Mutating a minibinder against alkyl hydroperoxide reductase C

The target was alkyl hydroperoxide reductase C.

Target sequence: MLTVGDKFPAFKLKATVSIENLDKAFAEISNDSYKGKWLCVFFYPKDFTFVCPTEIKGFADLNAQFADRDCQVLAGSTDSEFVHLAWRKDHKDLRDLPFPMLADINKDLSRELGILDAEGVAKRATFLVDPQGVIRFAYVTDGSVGRNPQEVLRVLDALQTDELCPCNWQQGEATLKVA

Starting minibinder: GRHMSEDELDDFLEAFAAFLLSGGGSEEEMERILEQLQDMAENGDFSEDQLEMLLRFIEAFERMIENRRRRH

Predicted structure:
Amino acid sequence: MLTVGDKFPAFKLKATVSIENLDKAFAEISNDSYKGKWLCVFFYPKDFTFVCPTEIKGFADLNAQFADRDCQVLAGSTDSEFVHLAWRKDHKDLRDLPFPMLADINKDLSRELGILDAEGVAKRATFLVDPQGVIRFAYVTDGSVGRNPQEVLRVLDALQTDELCPCNWQQGEATLKVA
Amino acid sequence: GRHMSEDELDDFLEAFAAFLLSGGGSEEEMERILEQLQDMAENGDFSEDQLEMLLRFIEAFERMIENRRRRH
Repeated sequence: MLTVGDKFPAFKLKATVSIENLDKAFAEISNDSYKGKWLCVFFYPKDFTFVCPTEIKGFADLNAQFADRDCQVLAGSTDSEFVHLAWRKDHKDLRDLPFPMLADINKDLSRELGILDAEGVAKRATFLVDPQGVIRFAYVTDGSVGRNPQEVLRVLDALQTDELCPCNWQQGEATLKVA
Repeated sequence: GRHMSEDELDDFLEAFAAFLLSGGGSEEEMERILEQLQDMAENGDFSEDQLEMLLRFIEAFERMIENRRRRH
């Protein structure tokens, strides 16, 4: 598994970006699509599962706050962009999803990240990538544990300061100064 | 080799995307579409990669129909 300090792998993937009409439904997204921004790339195992929609909705609810910090959120799984489209149309919490769903259909990105499991689906991994393409935060949760998008946002805030943050730091709290 | 053309599968997926974006059809229309997909998978001449994609799509479509029934 790639981790802090590693370069995020090169990728160029189809994504479902809208459910308005066919002309706007799909886009190709790569490392160069969001130059100068941070990325929050999170993976989930499979479309049309009961647990994954609640996690994806959690990131969706915070999307504006990620965007205010110049951070583009990207969801991903090994399902196709057509499966993503169908799921978004089918699920009320995914209809107005404010970020792309990456289709890692050939599984290369998940494999290169080291998060592809034996069944050919992605583990529940979350990455924060800085504007230079370096992984600054990475963690994987067990399939029985839902992710906490608020923790990802808290870490993003801490990473974007130039100061040391104490344990359990939240934005607005004092930082540590080293002389 | 290709026996169902890539164009035919692409055309079907594009038409399906358009169907979903238009608001979909009745449960009967969706079930007929599912039967067509299953027939394509059983009787079509697809490459191994195309068949895998089609089977994953069928699974998703079955789940979608099931979910809509439970909501109604």

All the structures and binding outcomes that follow were computed, and none was measured.

The first design carried Met53→Glu, in the binder's third helix, and it scored above the starting sequence. Methionine had only grazed the target's Ile105, whereas glutamate settled against it, presumably using the carbon stem of its side chain. Elsewhere, binder Glu14 gained contact with target Phe82, and binder Ala17 with target Leu85. These gains may have outweighed two costs: binder Asn67 lost its hydrogen bond to target Asp90, and binder Arg56 came near the similarly charged target Lys107. This design became the incumbent.

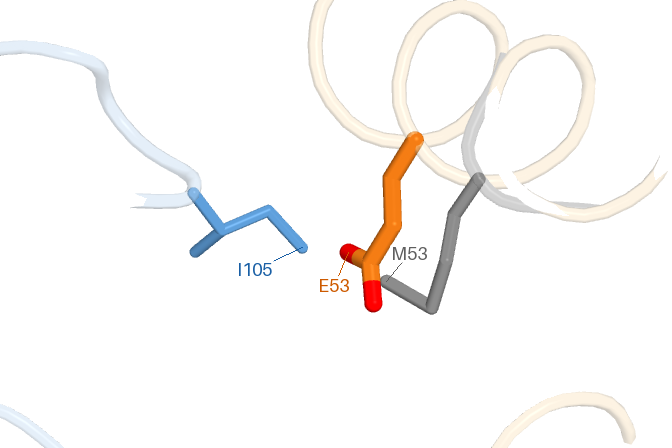
Met53→Glu beside target Ile105, with the old side chain in gray, the new one in orange and target residues in blue. Only one of the repeated predictions is pictured each time, with dashes for its possible hydrogen bonds; a bond that most other predictions lack is treated as absent in the text.

At the same position, Glu53→Phe was predicted to impair binding severely. The glutamate had rested on target Ile105, but with phenylalanine the binder could not be placed reliably. An aromatic ring might seem a natural partner for isoleucine, yet this spot may better suit a flexible side chain with a polar tip. Glu53 stayed.

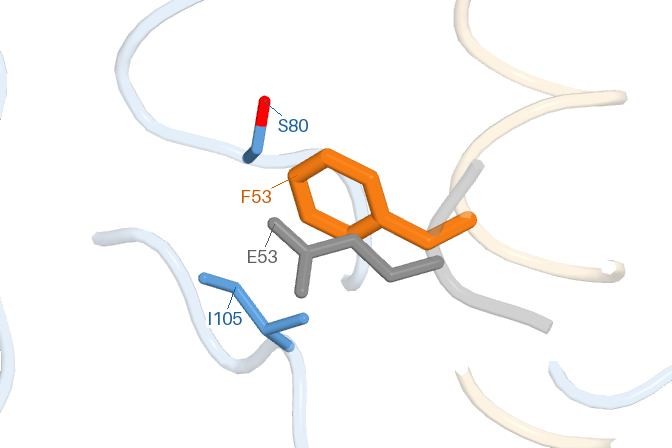
Glu53→Phe, with target Ser80 and Ile105.

Glu62→Ala + Met64→Val + Arg70→Ala scored far below the incumbent. Among these third-helix residues, Glu62 had made no lasting contact, Met64 had leaned on target Phe48, and Arg70 on target Phe50. Shortening all three left no dependable model of the complex. Lost coverage of the aromatic rings might have mattered, but no single mutation could be blamed.

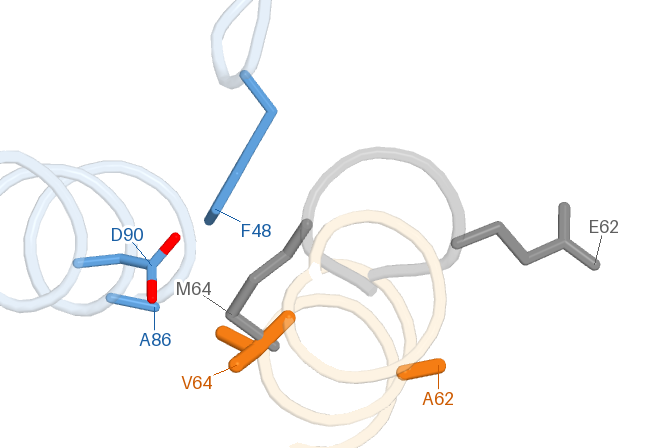
Met64→Val and Glu62→Ala, with target Phe48, Ala86 and Asp90.

With Glu14→Lys + Ala17→Leu + Ala60→Glu, the binder was predicted to bind much more weakly. In its first helix, Glu14 had touched target Phe82, and Ala17 both Phe82 and Leu85; in its third, Ala60 had sat against target Val83. The variant's position was uncertain. Alanines at an interface often mark places with little room, so crowding was plausible, although a charge reversal came in the same set.

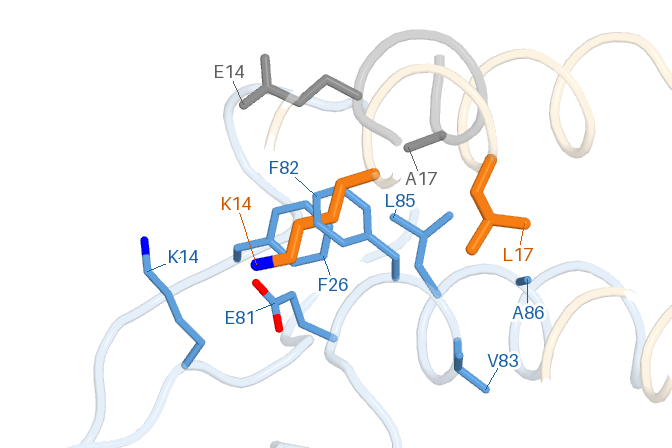
Ala17→Leu and Glu14→Lys, overlaid on the earlier design's pose, near target Phe82, Val83 and Leu85.

Ala18→Leu, in the first helix, was predicted to diminish binding. Alanine had just brushed target Leu22, and the larger leucine formed no persistent contact with the target. The extra hydrophobic surface thus found no partner, though the contacts did not explain why it did harm. The incumbent stood.

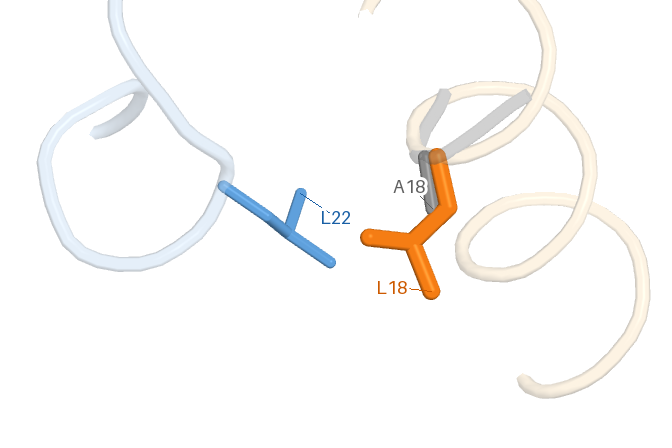
Ala18→Leu, with target Leu22.

Next came Asn67→Phe, which scored far below the incumbent. Late in the third helix, the asparagine had hydrogen-bonded to the backbone of target Phe48 and lain against target Phe50. Phenylalanine gave no credible binding arrangement. Its ring cannot make that hydrogen bond, which suggested that a compact polar group was worth more here than another aromatic one.

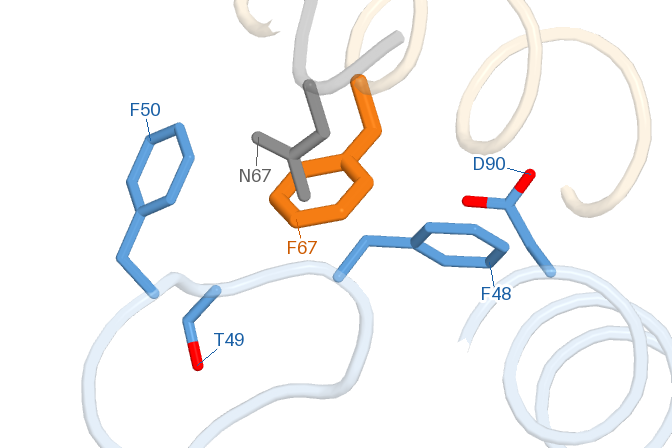
Asn67→Phe, with target Phe48, Thr49, Phe50 and Asp90.

Leu13→Ile + Leu20→Val + Met64→Val was predicted to weaken binding sharply. The original residues had met target Phe82, Ala86 and Phe48, respectively, and the variant could not be docked with confidence. All three replacements stayed hydrophobic, but they branch right beside the backbone, which changes their reach and generally suits a helix less well. Their separate effects were unresolved.

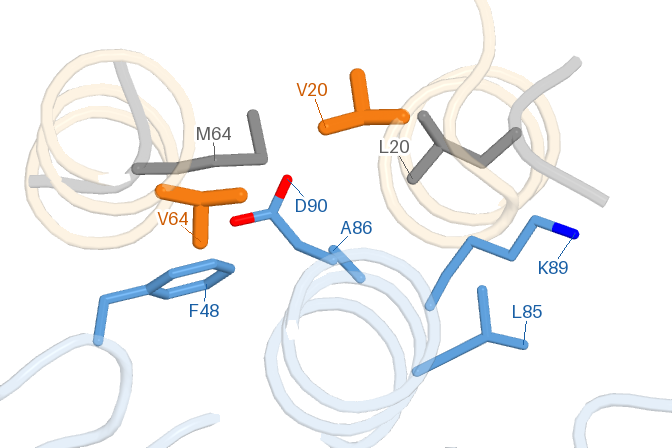
Met64→Val and Leu20→Val, overlaid on the earlier design's pose, near target Phe48, Ala86 and Asp90.

On its own, Ala60→Trp was predicted to impair binding greatly. The alanine's methyl group had fitted against target Val83, and with tryptophan no convincing complex emerged. Most likely the third helix lay too close to the target here to admit a double ring.

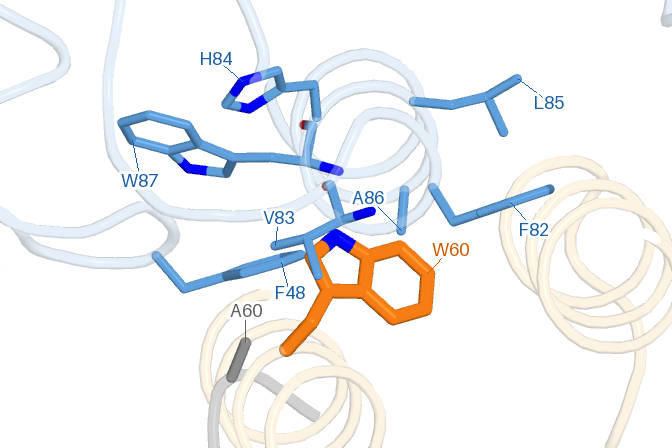
Ala60→Trp, overlaid on the earlier design's pose, near target Phe48, Phe82, Val83 and Ala86.

The design with Ala18→Leu + Leu21→Val + Asn67→Arg scored far below the incumbent and had no well-defined placement. Binder Leu21 had nestled among target Ile19, Asn21, Leu22 and Leu85, a cluster that valine might struggle to reach. Arginine replaced the asparagine that bonded to the backbone of target Phe48, and Leu18, where alanine had skimmed target Leu22, had already scored lower alone. Any of them could have contributed.

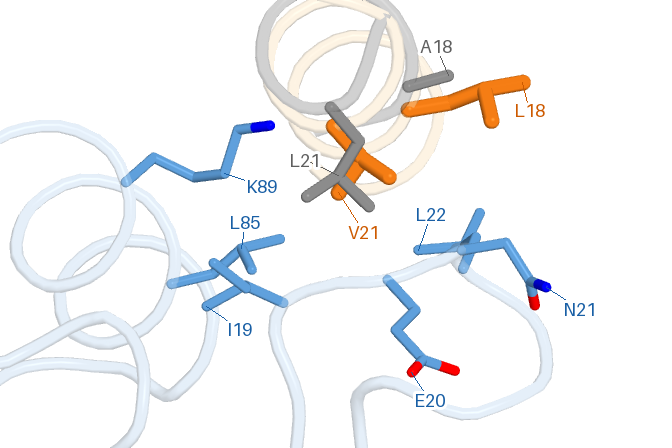
Leu21→Val and Ala18→Leu, with target Ile19, Asn21, Leu22 and Leu85.

For Leu13→Ile + Glu14→Leu, the prediction was much weaker binding. Both first-helix residues had touched target Phe82, and the new pair yielded no trustworthy pose. Adding hydrophobic character around that ring was evidently not enough, perhaps because shape also mattered. Ile13 had now appeared in two low-scoring designs, but never alone.

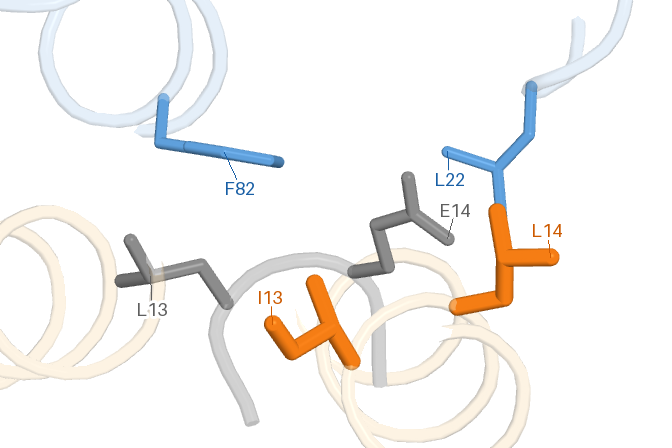
Glu14→Leu and Leu13→Ile, with target Leu22 and Phe82.

Leu21→Arg was predicted to diminish binding drastically. Leucine had occupied the mostly nonpolar patch of target Ile19, Asn21, Leu22 and Leu85, while arginine left the binding mode unresolved. A charged group is costly to take out of water, and this patch probably offered little in return.

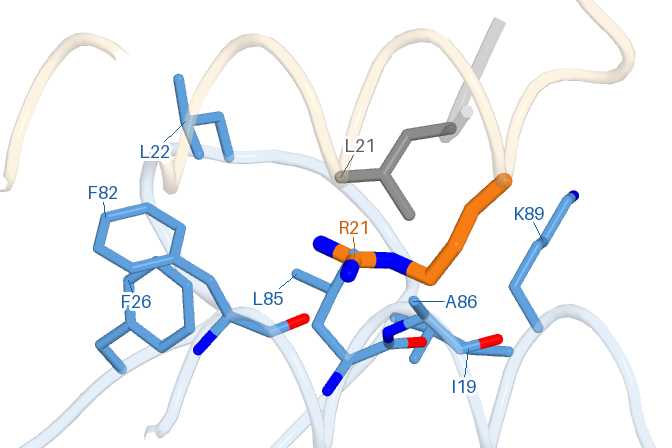
Leu21→Arg, overlaid on the earlier design's pose, near target Ile19, Leu22 and Leu85.

Ala60→Glu + Arg63→Trp also scored far below the incumbent, with no reliable complex. Binder Arg63 had lain against target Lys46 and Phe48, hydrogen-bonded to the backbone of Asp47 and formed a salt bridge with Asp79. Tryptophan removed the charge repulsion with Lys46 but could not keep the salt bridge, while Glu60 brought bulk and charge to the spot facing target Val83. Either cost might have dominated.

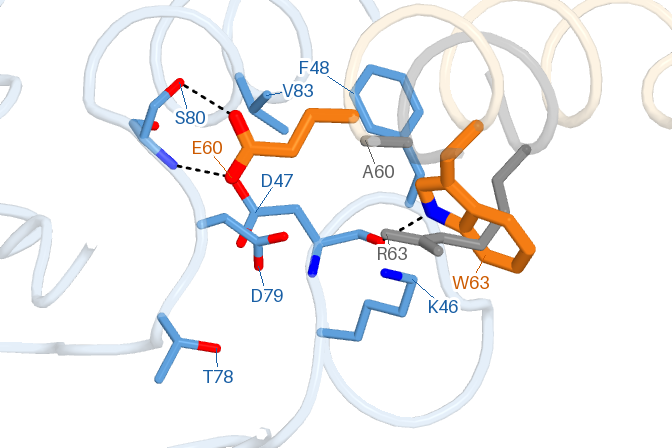
Arg63→Trp and Ala60→Glu, with target Lys46, Asp47, Phe48, Asp79 and Val83.

Glu14→Met + Met64→Val was predicted to improve binding. Where glutamate had reached only target Phe82, methionine spanned Leu22, Phe26 and Phe82, a hydrophobic group well suited to a long, pliable, uncharged side chain. Val64 kept the contact with target Phe48 and added Asp90. Binder Asn67 regained its hydrogen bond to that aspartate, and binder Arg71 bonded to its backbone. Meanwhile, binder Ala17 lost target Phe82, and binder Arg63 drew away from target Lys46.

The broader reach of Met14 was an appealing explanation, but the pair shared the credit. Val64, present in two earlier low scorers, was evidently acceptable in this company. Both mutations entered the new incumbent.

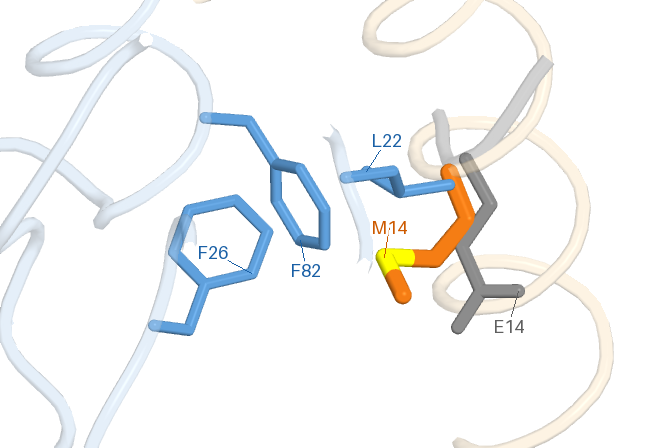
Glu14→Met, with target Leu22, Phe26 and Phe82.

Asp10→Tyr + Glu28→Asp + Glu59→Ala was predicted to bind much more weakly than that incumbent, and its placement was uncertain. Binder Asp10 had made only glancing contact with target Phe82, as had binder Glu59 with target Lys46, while Glu28, in the second helix, had no stable partner on the target. Such faint contacts did not account for so large a drop.

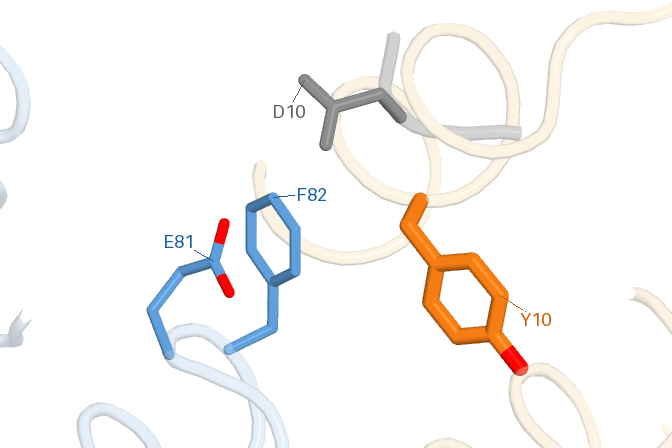
Asp10→Tyr, overlaid on the earlier design's pose, near target Glu81 and Phe82.

Asp10→Tyr + Ser22→Asp + Arg56→Asp was predicted to boost binding. Tyrosine turned the marginal first-helix contact with target Phe82 into proper packing, so it was unlikely to have caused the previous drop alone. Binder position 22 made no consistent contact before or after. Binder Arg56 had formed a salt bridge with target Asp79 while lying against the positive Lys46; aspartate reversed this, pairing with Lys46 while sitting near the negative Asp79. Binder Glu53 also approached the negative target Glu81. The ring contact and new charge pairing may have outweighed these repulsions, though neither was isolated. All three mutations were kept.

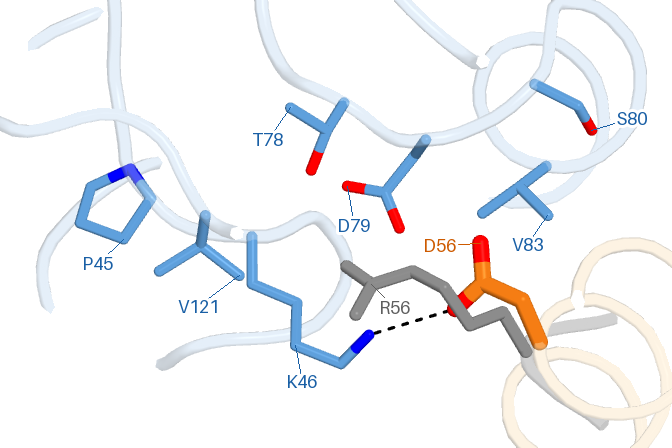
Arg56→Asp, with target Lys46, Asp79, Ser80 and Val83.

That design was the best overall. Carrying Asp10→Tyr + Glu14→Met + Ser22→Asp + Met53→Glu + Arg56→Asp + Met64→Val, it scored far above the start and had a confidently predicted interface.

Its sequence was: GRHMSEDELYDFLMAFAAFLLDGGGSEEEMERILEQLQDMAENGDFSEDQLEELLDFIEAFERVIENRRRRH

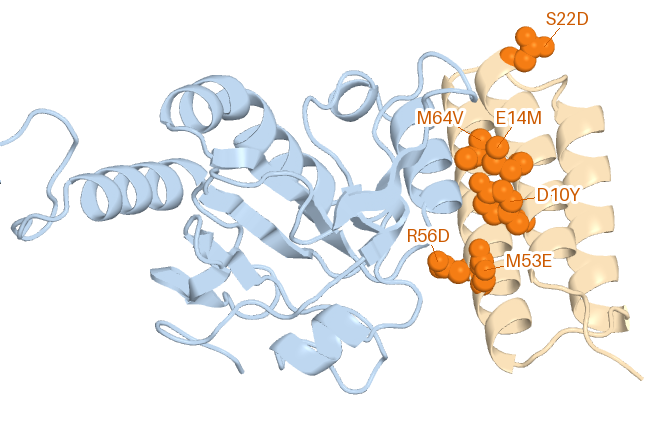
The final complex, with the target in pale blue, the binder in pale orange and side chains that differ from the start as orange spheres.

For this target, the predictions favored a hydrophobic core built around its Phe82, which was met by binder Tyr10, Leu13, Met14 and Phe57. Flexible Met14 extended that core to target Leu22 and Phe26, and binder Leu20 and Leu21 covered target Ala86 and the patch around Ile19 and Leu85. Small side chains appeared to suit binder position 17, against target Leu85, and position 60, against Phe48 and Val83. Binder Arg63 and Val64 completed the packing around Phe48.

At the rim, the preferred side chains were polar. Binder Glu53 lay against target Ser80 and Ile105, Asp56 and Glu59 paired with target Lys46, Glu52 paired with target Lys107, and Asn67 and Arg71 held target Asp90.

The clearest things to avoid, each predicted to impair binding on its own, were large aromatic rings at binder positions 53, 60 and 67, arginine at 21 and, less severely, leucine at 18. Overall, the predictions favored nonpolar side chains sized to the available space, bordered by polar partners for the target's charges.